# Editing a minibinder against a sorbose-specific enzyme IIB

A phenylalanine projected from a helix of the target, the sorbose-specific phosphotransferase enzyme IIB component, and two helices of a 78-residue minibinder gathered around it. Every structure and outcome described here was computed, and none was measured.

Target sequence: MGKVSLARIDERLIHGQVMTNLSKKSGANSIFIVDDVVAKDAFMTSIFKSAGSRTGLKVKILTLSDAIREWNENKFEDNSCILLTRTIKTMYELVKGGCVIEELNLGGIAKKPGTTSIINSVAITADECAMLVELRDIYGVKNIYFQSIPSNKAVDLKSAEKKF

Starting binder: GEEELRRLVDRAYEAFRRAWLEQGYPREPIDPERVREAYRAAIEAFDDGWTLEELVKLGMDAYRAYAEEYERRAREAQ

Modelled complex:
Amino acid sequence: MGKVSLARIDERLIHGQVMTNLSKKSGANSIFIVDDVVAKDAFMTSIFKSAGSRTGLKVKILTLSDAIREWNENKFEDNSCILLTRTIKTMYELVKGGCVIEELNLGGIAKKPGTTSIINSVAITADECAMLVELRDIYGVKNIYFQSIPSNKAVDLKSAEKKF
Amino acid sequence: GEEELRRLVDRAYEAFRRAWLEQGYPREPIDPERVREAYRAAIEAFDDGWTLEELVKLGMDAYRAYAEEYERRAREAQ
Repeated sequence: MGKVSLARIDERLIHGQVMTNLSKKSGANSIFIVDDVVAKDAFMTSIFKSAGSRTGLKVKILTLSDAIREWNENKFEDNSCILLTRTIKTMYELVKGGCVIEELNLGGIAKKPGTTSIINSVAITADECAMLVELRDIYGVKNIYFQSIPSNKAVDLKSAEKKF
Repeated sequence: GEEELRRLVDRAYEAFRRAWLEQGYPREPIDPERVREAYRAAIEAFDDGWTLEELVKLGMDAYRAYAEEYERRAREAQ
């Protein structure tokens, strides 16, 4: 029976050194990327799997719908994974679909018009903040924090909420 | 930035194509734009400082896996 050892949102998905550090701290043996664009293209899936082997971890790439189904059917088998999405919306839909997550890290979301900067690497909209609040308050994600790399100080969701 | 990324992607694709043809494969590679897009996506997602040799190996390994899967599906569809 598998588990999500750490959920992370990063528009750039994987940074090799950061991912190695996160896997050691979390005890993860695999990386699950949930991204419809990558997962629906067999060549792109293959290149991501091959590139991800540089992390030393098994890399699996899934559509949103396949990830929800595989979690509900078998909890990602025997994998203890770092679950990665590019966007808060994808992670939100995963959890609404039944995926159990205890820790959620926001590592990288580029500033865009209408976003509020929480840390240098992460800027979110009010709607995205509301999704994170719902994940904490309704879906039981116990620890939601903003941190680009493990050595930096984390900013918790309570602090981030005050900016909205 | 964008110009440097585009140049790296172009160099990776050309080196991949050369390596592909040197192996004597009877079929042309997958659509060039698709390969370039995949390289761009991988470089952006796995920002670990890629050498050209590493990128060529990456493309060759990925294409080989893709071709094996494509052939498997074709046999099963008969």

That phenylalanine, target F43, belonged to a hydrophobic patch with target M44, I47 and F48. Binder helices 2 and 3 covered the patch between two salt bridges, binder R34 to target D41 and binder E54 to target R54. Each variant was compared with the parent sequence, meaning the best design so far. Residues belong to the binder unless marked as the target's.

## Variant 1: E37M and A45L

With E37M and A45L, recognition of the target was predicted to continue essentially unaltered. Methionine only grazed target M44, as glutamate had, and leucine rested on target F48, as alanine had. The added hydrophobic bulk found no new partner, and the parent sequence was retained.

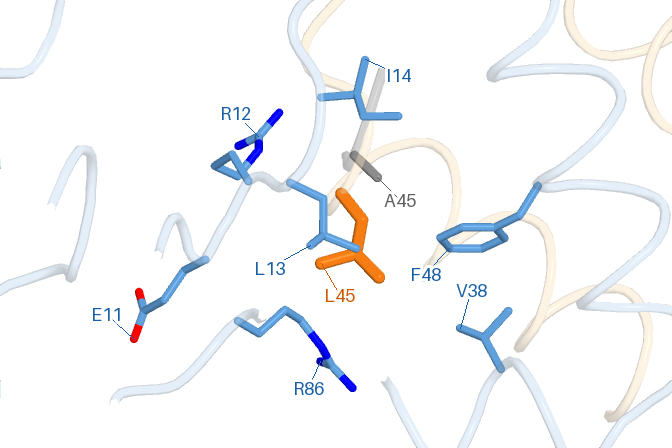
A45L near target I14 and F48, with the old side chain gray, the new one orange and target residues blue. In every panel, a dashed line is a polar contact in that particular model; the text follows the consensus of the predictions, so the two can differ.

## Variant 2: W50P and E54R

In predicted binding, the parent sequence had the advantage over W50P with E54R. W50 had lain against target A51 and R54, while E54 had paired with that arginine. The variant could not be placed reliably, but losing the ring and bringing like charges together were plausible causes.

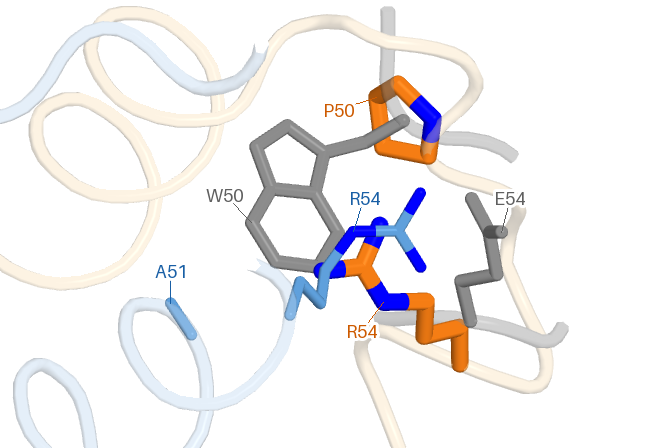
W50P and E54R beside target A51 and R54.

## Variant 3: A45V and L58F

Once A45V and L58F were made, the parent sequence remained the better predicted binder. A45 had touched target F48, and L58 target I47, S50 and A51. Larger side chains may have crowded this surface, though no dependable pose emerged to show it.

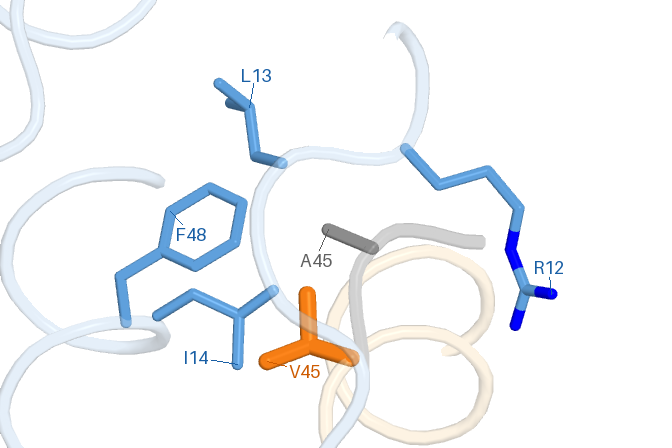
A45V near target I14 and F48.

## Variant 4: L58R and A62M

The binder with L58R and A62M was expected to bind far less avidly than the parent sequence. Both original residues had contacted target I47, and A62 also target F43 and S46. The new pose was uncertain; charge against a nonpolar patch and bulk in an alanine-sized space were both possible liabilities.

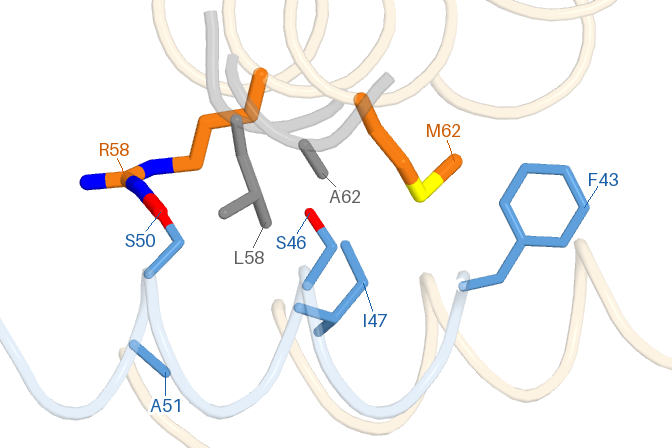
L58R and A62M with target F43, S46, I47, S50 and A51.

## Variant 5: A41P, F46M and L58V

As for A41P, F46M and L58V, modelled binding was far looser. A41 and F46 had both met target F48, and L58 target I47. Without a trustworthy pose the cause remained open, although proline, lacking a backbone NH, could have distorted helix 2.

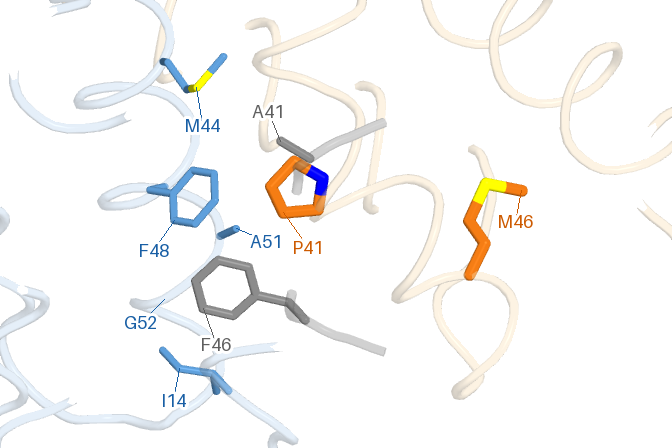
A41P and F46M, laid onto the earlier design's pose, near target I14, M44 and F48.

## Variant 6: E37W, A41I and F46T

According to the model, E37W, A41I and F46T probably enhanced recognition of the target. In helix 2, tryptophan settled against target M44, which glutamate had only brushed, and isoleucine offered target F48 a larger nonpolar side chain. Loop residue 46 exchanged target I14, F48, A51 and G52 for the more polar target R54 and T55.

Elsewhere, D48 gained a salt bridge to target R54 and E69 reached target A42, while helix 3 lost contacts with target S46 and S50. Better coverage of the hydrophobic patch may have helped, but no single edit could be credited. All three were carried forward.

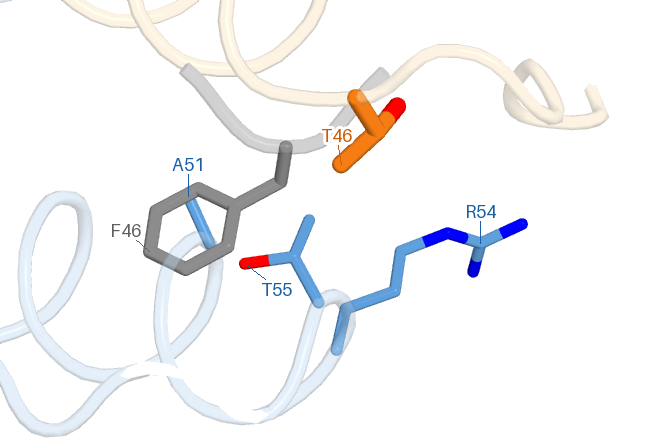
F46T near target A51, R54 and T55, with the old binder laid onto the new pose.

## Variant 7: E44A and A45V

After E44A and A45V, predicted recognition stayed about the same. Residue 44 still touched target H15 but lost its backbone hydrogen bond to target G16, and residue 45 remained only lightly engaged. New contacts from W37 to target R12 and L13 perhaps compensated. Neither edit was kept.

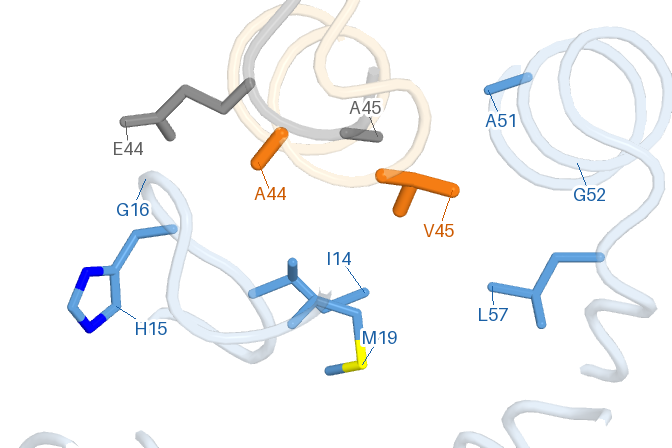
E44A and A45V beside target I14, H15 and G16.

## Variant 8: W37I and I41S

Set against W37I and I41S, the parent sequence held the advantage in computed binding. Unlike tryptophan on target M44, isoleucine at 37 found no stable contact. Serine at 41 still met target F48, but with a small polar group. The result suggested that this helix face benefited from large nonpolar side chains.

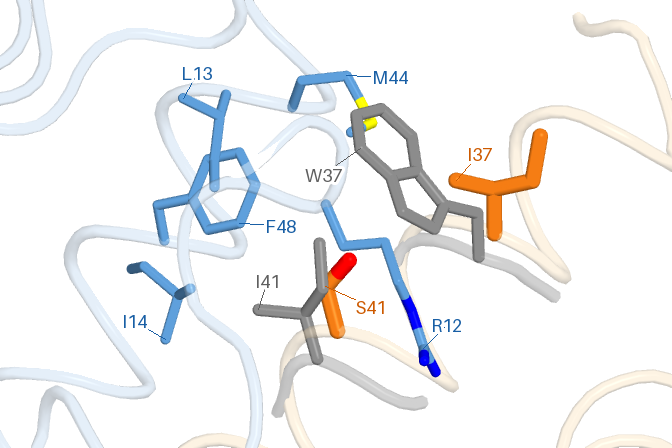
W37I and I41S near target M44 and F48.

## Variant 9: A45V and E54N

With A45V and E54N in place, the parent sequence was still predicted to be the better binder. Valine made firmer contact with target I14, but neutral asparagine scarcely reached target R54. Loss of the glutamate's salt bridge was the likelier cause, since A45V had been tolerated in variant 7.

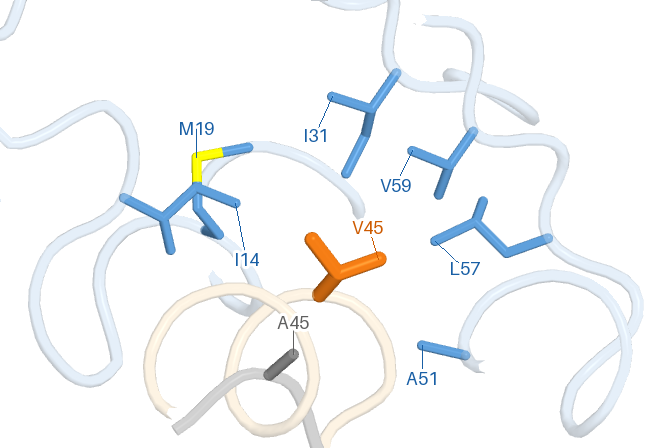
A45V among target I14, M19, A51 and L57.

## Variant 10: A38G and E44R

The binder with A38G and E44R was predicted to bind more avidly than the parent sequence. Alanine had pressed on target F43, M44 and I47, whereas glycine only skimmed the last two. Arginine kept the backbone hydrogen bond to target G16 and shifted its packing from target H15 to target R12, despite their like charges. R34 gained contact with target F43, and T46 eased away from target R54.

These contacts did not readily explain the gain, though removing a methyl group may have let helix 2 settle differently. Both edits entered the parent sequence.

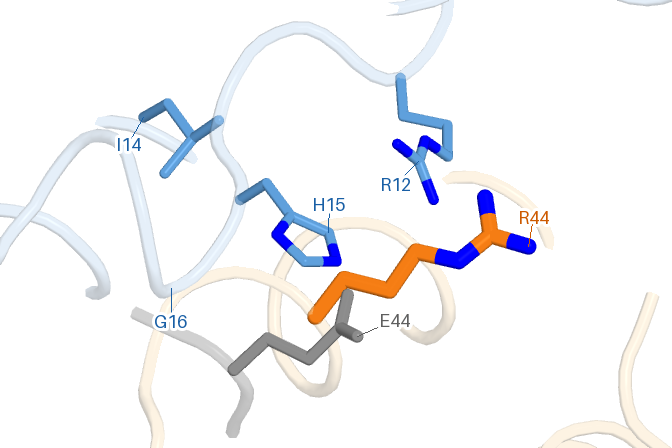
E44R with target R12, I14, H15 and G16.

## Variant 11: T46F and G49D

For T46F with G49D, the prediction was much looser binding. Phenylalanine lay against target G16, A51 and R54, where threonine had made only light contacts, but residue 49 lost its backbone hydrogen bond to target R54. I30, R34 and W37 also lost contacts. Glycine permits unusual backbone angles, so aspartate may have reshaped the loop.

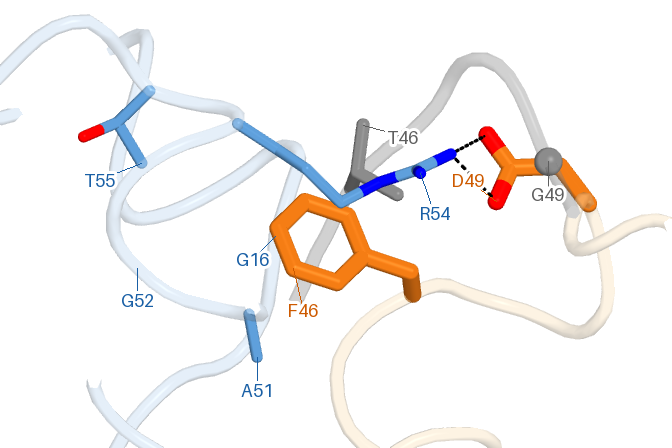
T46F and G49D near target G16, A51 and R54.

## Variant 12: A45N and L58I

The model indicated that A45N and L58I probably impaired recognition severely. Residue 45 moved from target I14 to target R12 and F48, while residue 58 kept target I47 and added target S50. R34 lost packing against target D41 and M44. Either a polar amide beside the hydrophobic patch or a β-branched side chain in helix 3 could have disturbed the fit.

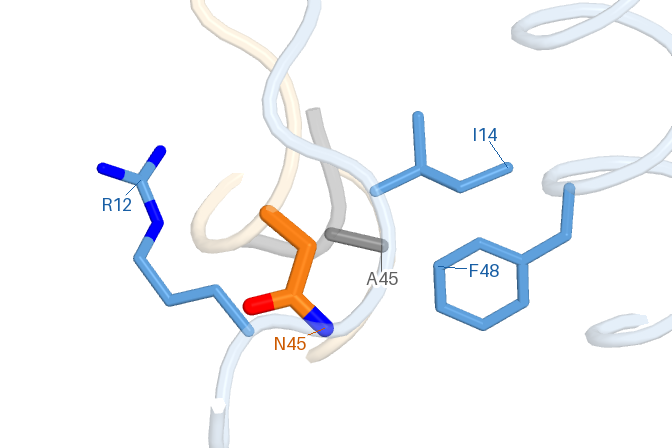
A45N near target R12, I14 and F48, with the old binder laid onto the new pose.

## Variant 13: T46F and Y70E

When T46F and Y70E were introduced, the parent sequence was by far the better predicted binder. Phenylalanine engaged target I14, A51, G52 and T55, and position 70 had no persistent contact before or after. As in variant 11, R34 lost target M44 and W37 lost target R86, suggesting that a bulky residue 46 gained local contacts at the expense of helix 2.

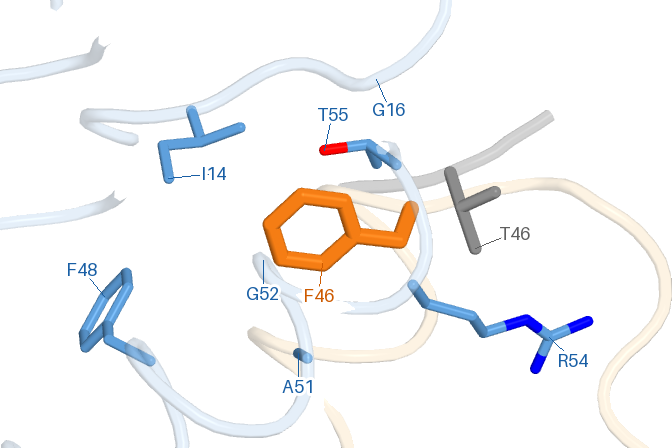
T46F among target I14, A51, G52 and T55.

## Variant 14: Y63Q and E69Q

The binder carrying Y63Q and E69Q was expected to bind more avidly than the parent sequence. In helix 3, Q63 packed against target F43, which tyrosine had hardly touched. Q69 kept its contact with target A42 and added hydrogen bonds to the backbone of target K40 and A42. R73 also bonded to the backbone of target K40, and I41 reached target I47, although I30 and R34 each lost a packing contact.

An amide can donate hydrogen bonds to backbone carbonyls and a carboxylate cannot, which plausibly contributed. Both edits were carried forward.

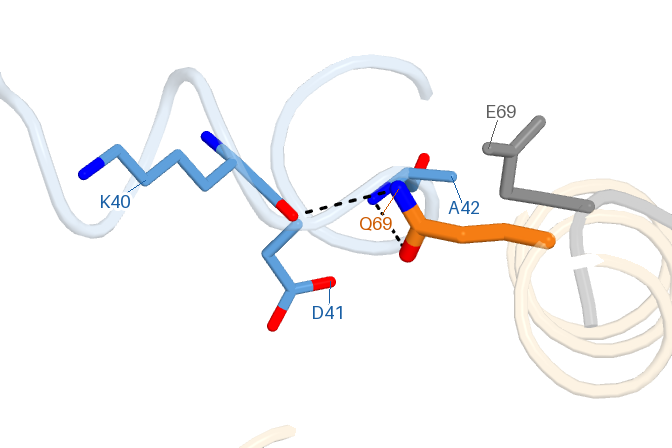
E69Q beside target K40, D41 and A42.

## Variant 15: A45V and Q69E

With A45V and Q69E, recognition was predicted to deteriorate. Valine sat more firmly on target I14 and A51, but residues 69 and 73 lost their hydrogen bonds to the target backbone. This supported a role for the amide without isolating it.

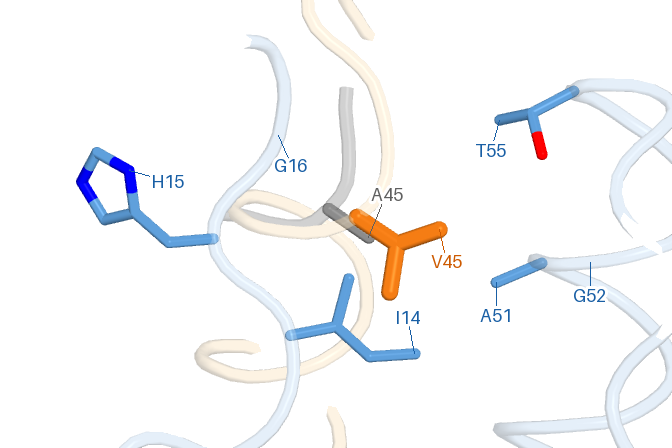
A45V near target I14, A51 and T55.

## Variant 16: G38A and D47T

Between G38A with D47T and the parent sequence, predicted binding strongly favored the parent. Alanine regained its packing against target F43, M44 and I47, while R34 lost target F43 and I41 lost target I47. Residue 47 of the binder touched target Q17 in both forms. The methyl group may have acted as a wedge, though losing the loop's aspartate could also have mattered.

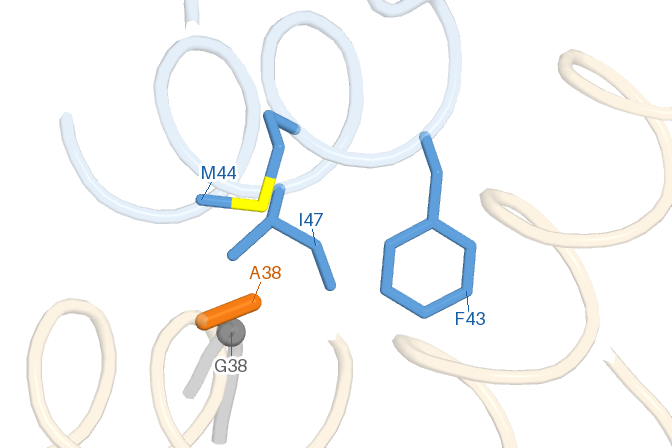
G38A facing target F43, M44 and I47.

## Variant 17: G49D and Q69M

Once G49D and Q69M were made, the parent sequence remained much the better binder in the model. Aspartate again lost glycine's backbone hydrogen bond to target R54. Methionine still touched target A42 but could not reproduce glutamine's hydrogen bonds. Weakened polar contacts at both edges of the site probably accounted for the decline.

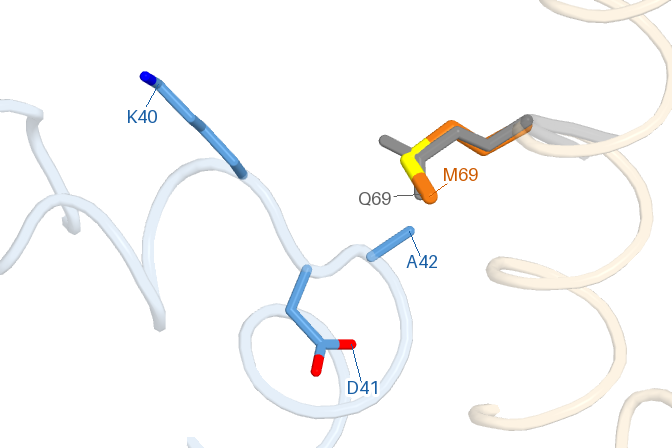
Q69M beside target K40, D41 and A42.

## The resulting binder and the target's preferences

Variant 14 was the best design overall and was predicted to bind far better than the starting binder, with a confidently modelled interface. It carried E37W, A38G, A41I, E44R, F46T, Y63Q and E69Q.

Final binder: GEEELRRLVDRAYEAFRRAWLEQGYPREPIDPERVRWGYRIAIRATDDGWTLEELVKLGMDAQRAYAEQYERRAREAQ

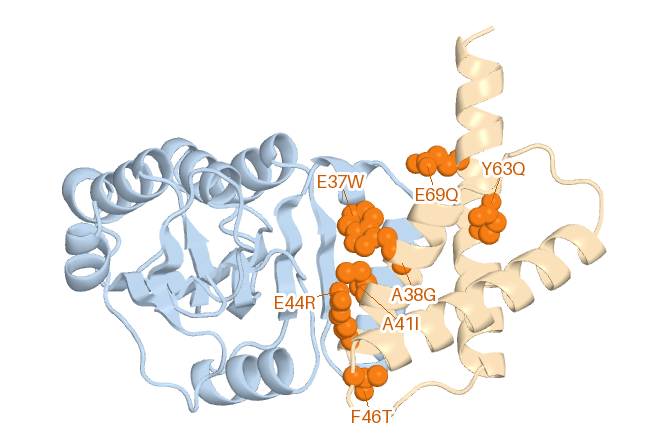
The whole final complex, with the target pale blue, the binder pale orange and side chains that differ from the start as orange spheres.

Because edits always came in groups, the preferences at single positions were inferences. At the center, the predictions favored large nonpolar side chains at 37 and 41, with tryptophan on target V38, M44 and R86, and isoleucine on target I47 and F48. L58 and A62 covered target I47, while R34, V35, A62, Q63 and Y66 surrounded target F43. Smaller residues suited the neighboring positions: glycine at 38, alanine at 45 and threonine at 46.

Around the rim, the predictions favored specific polar partners. R34 and E54 formed salt bridges with target D41 and R54, respectively. The backbones of R44 and G49 bonded to target G16 and R54, and Q69 and R73 supplied hydrogen bonds to the target backbone around K40.

The predictions went against variants that replaced L58, removed the negative charge at 54, shrank 37 and 41, or introduced proline at 41 or 50, asparagine at 45 or aspartate at 49. In the later designs, they also disfavored giving up the amide at 69 and restoring bulk at 38 or 46, even where the larger residue itself touched more of the target.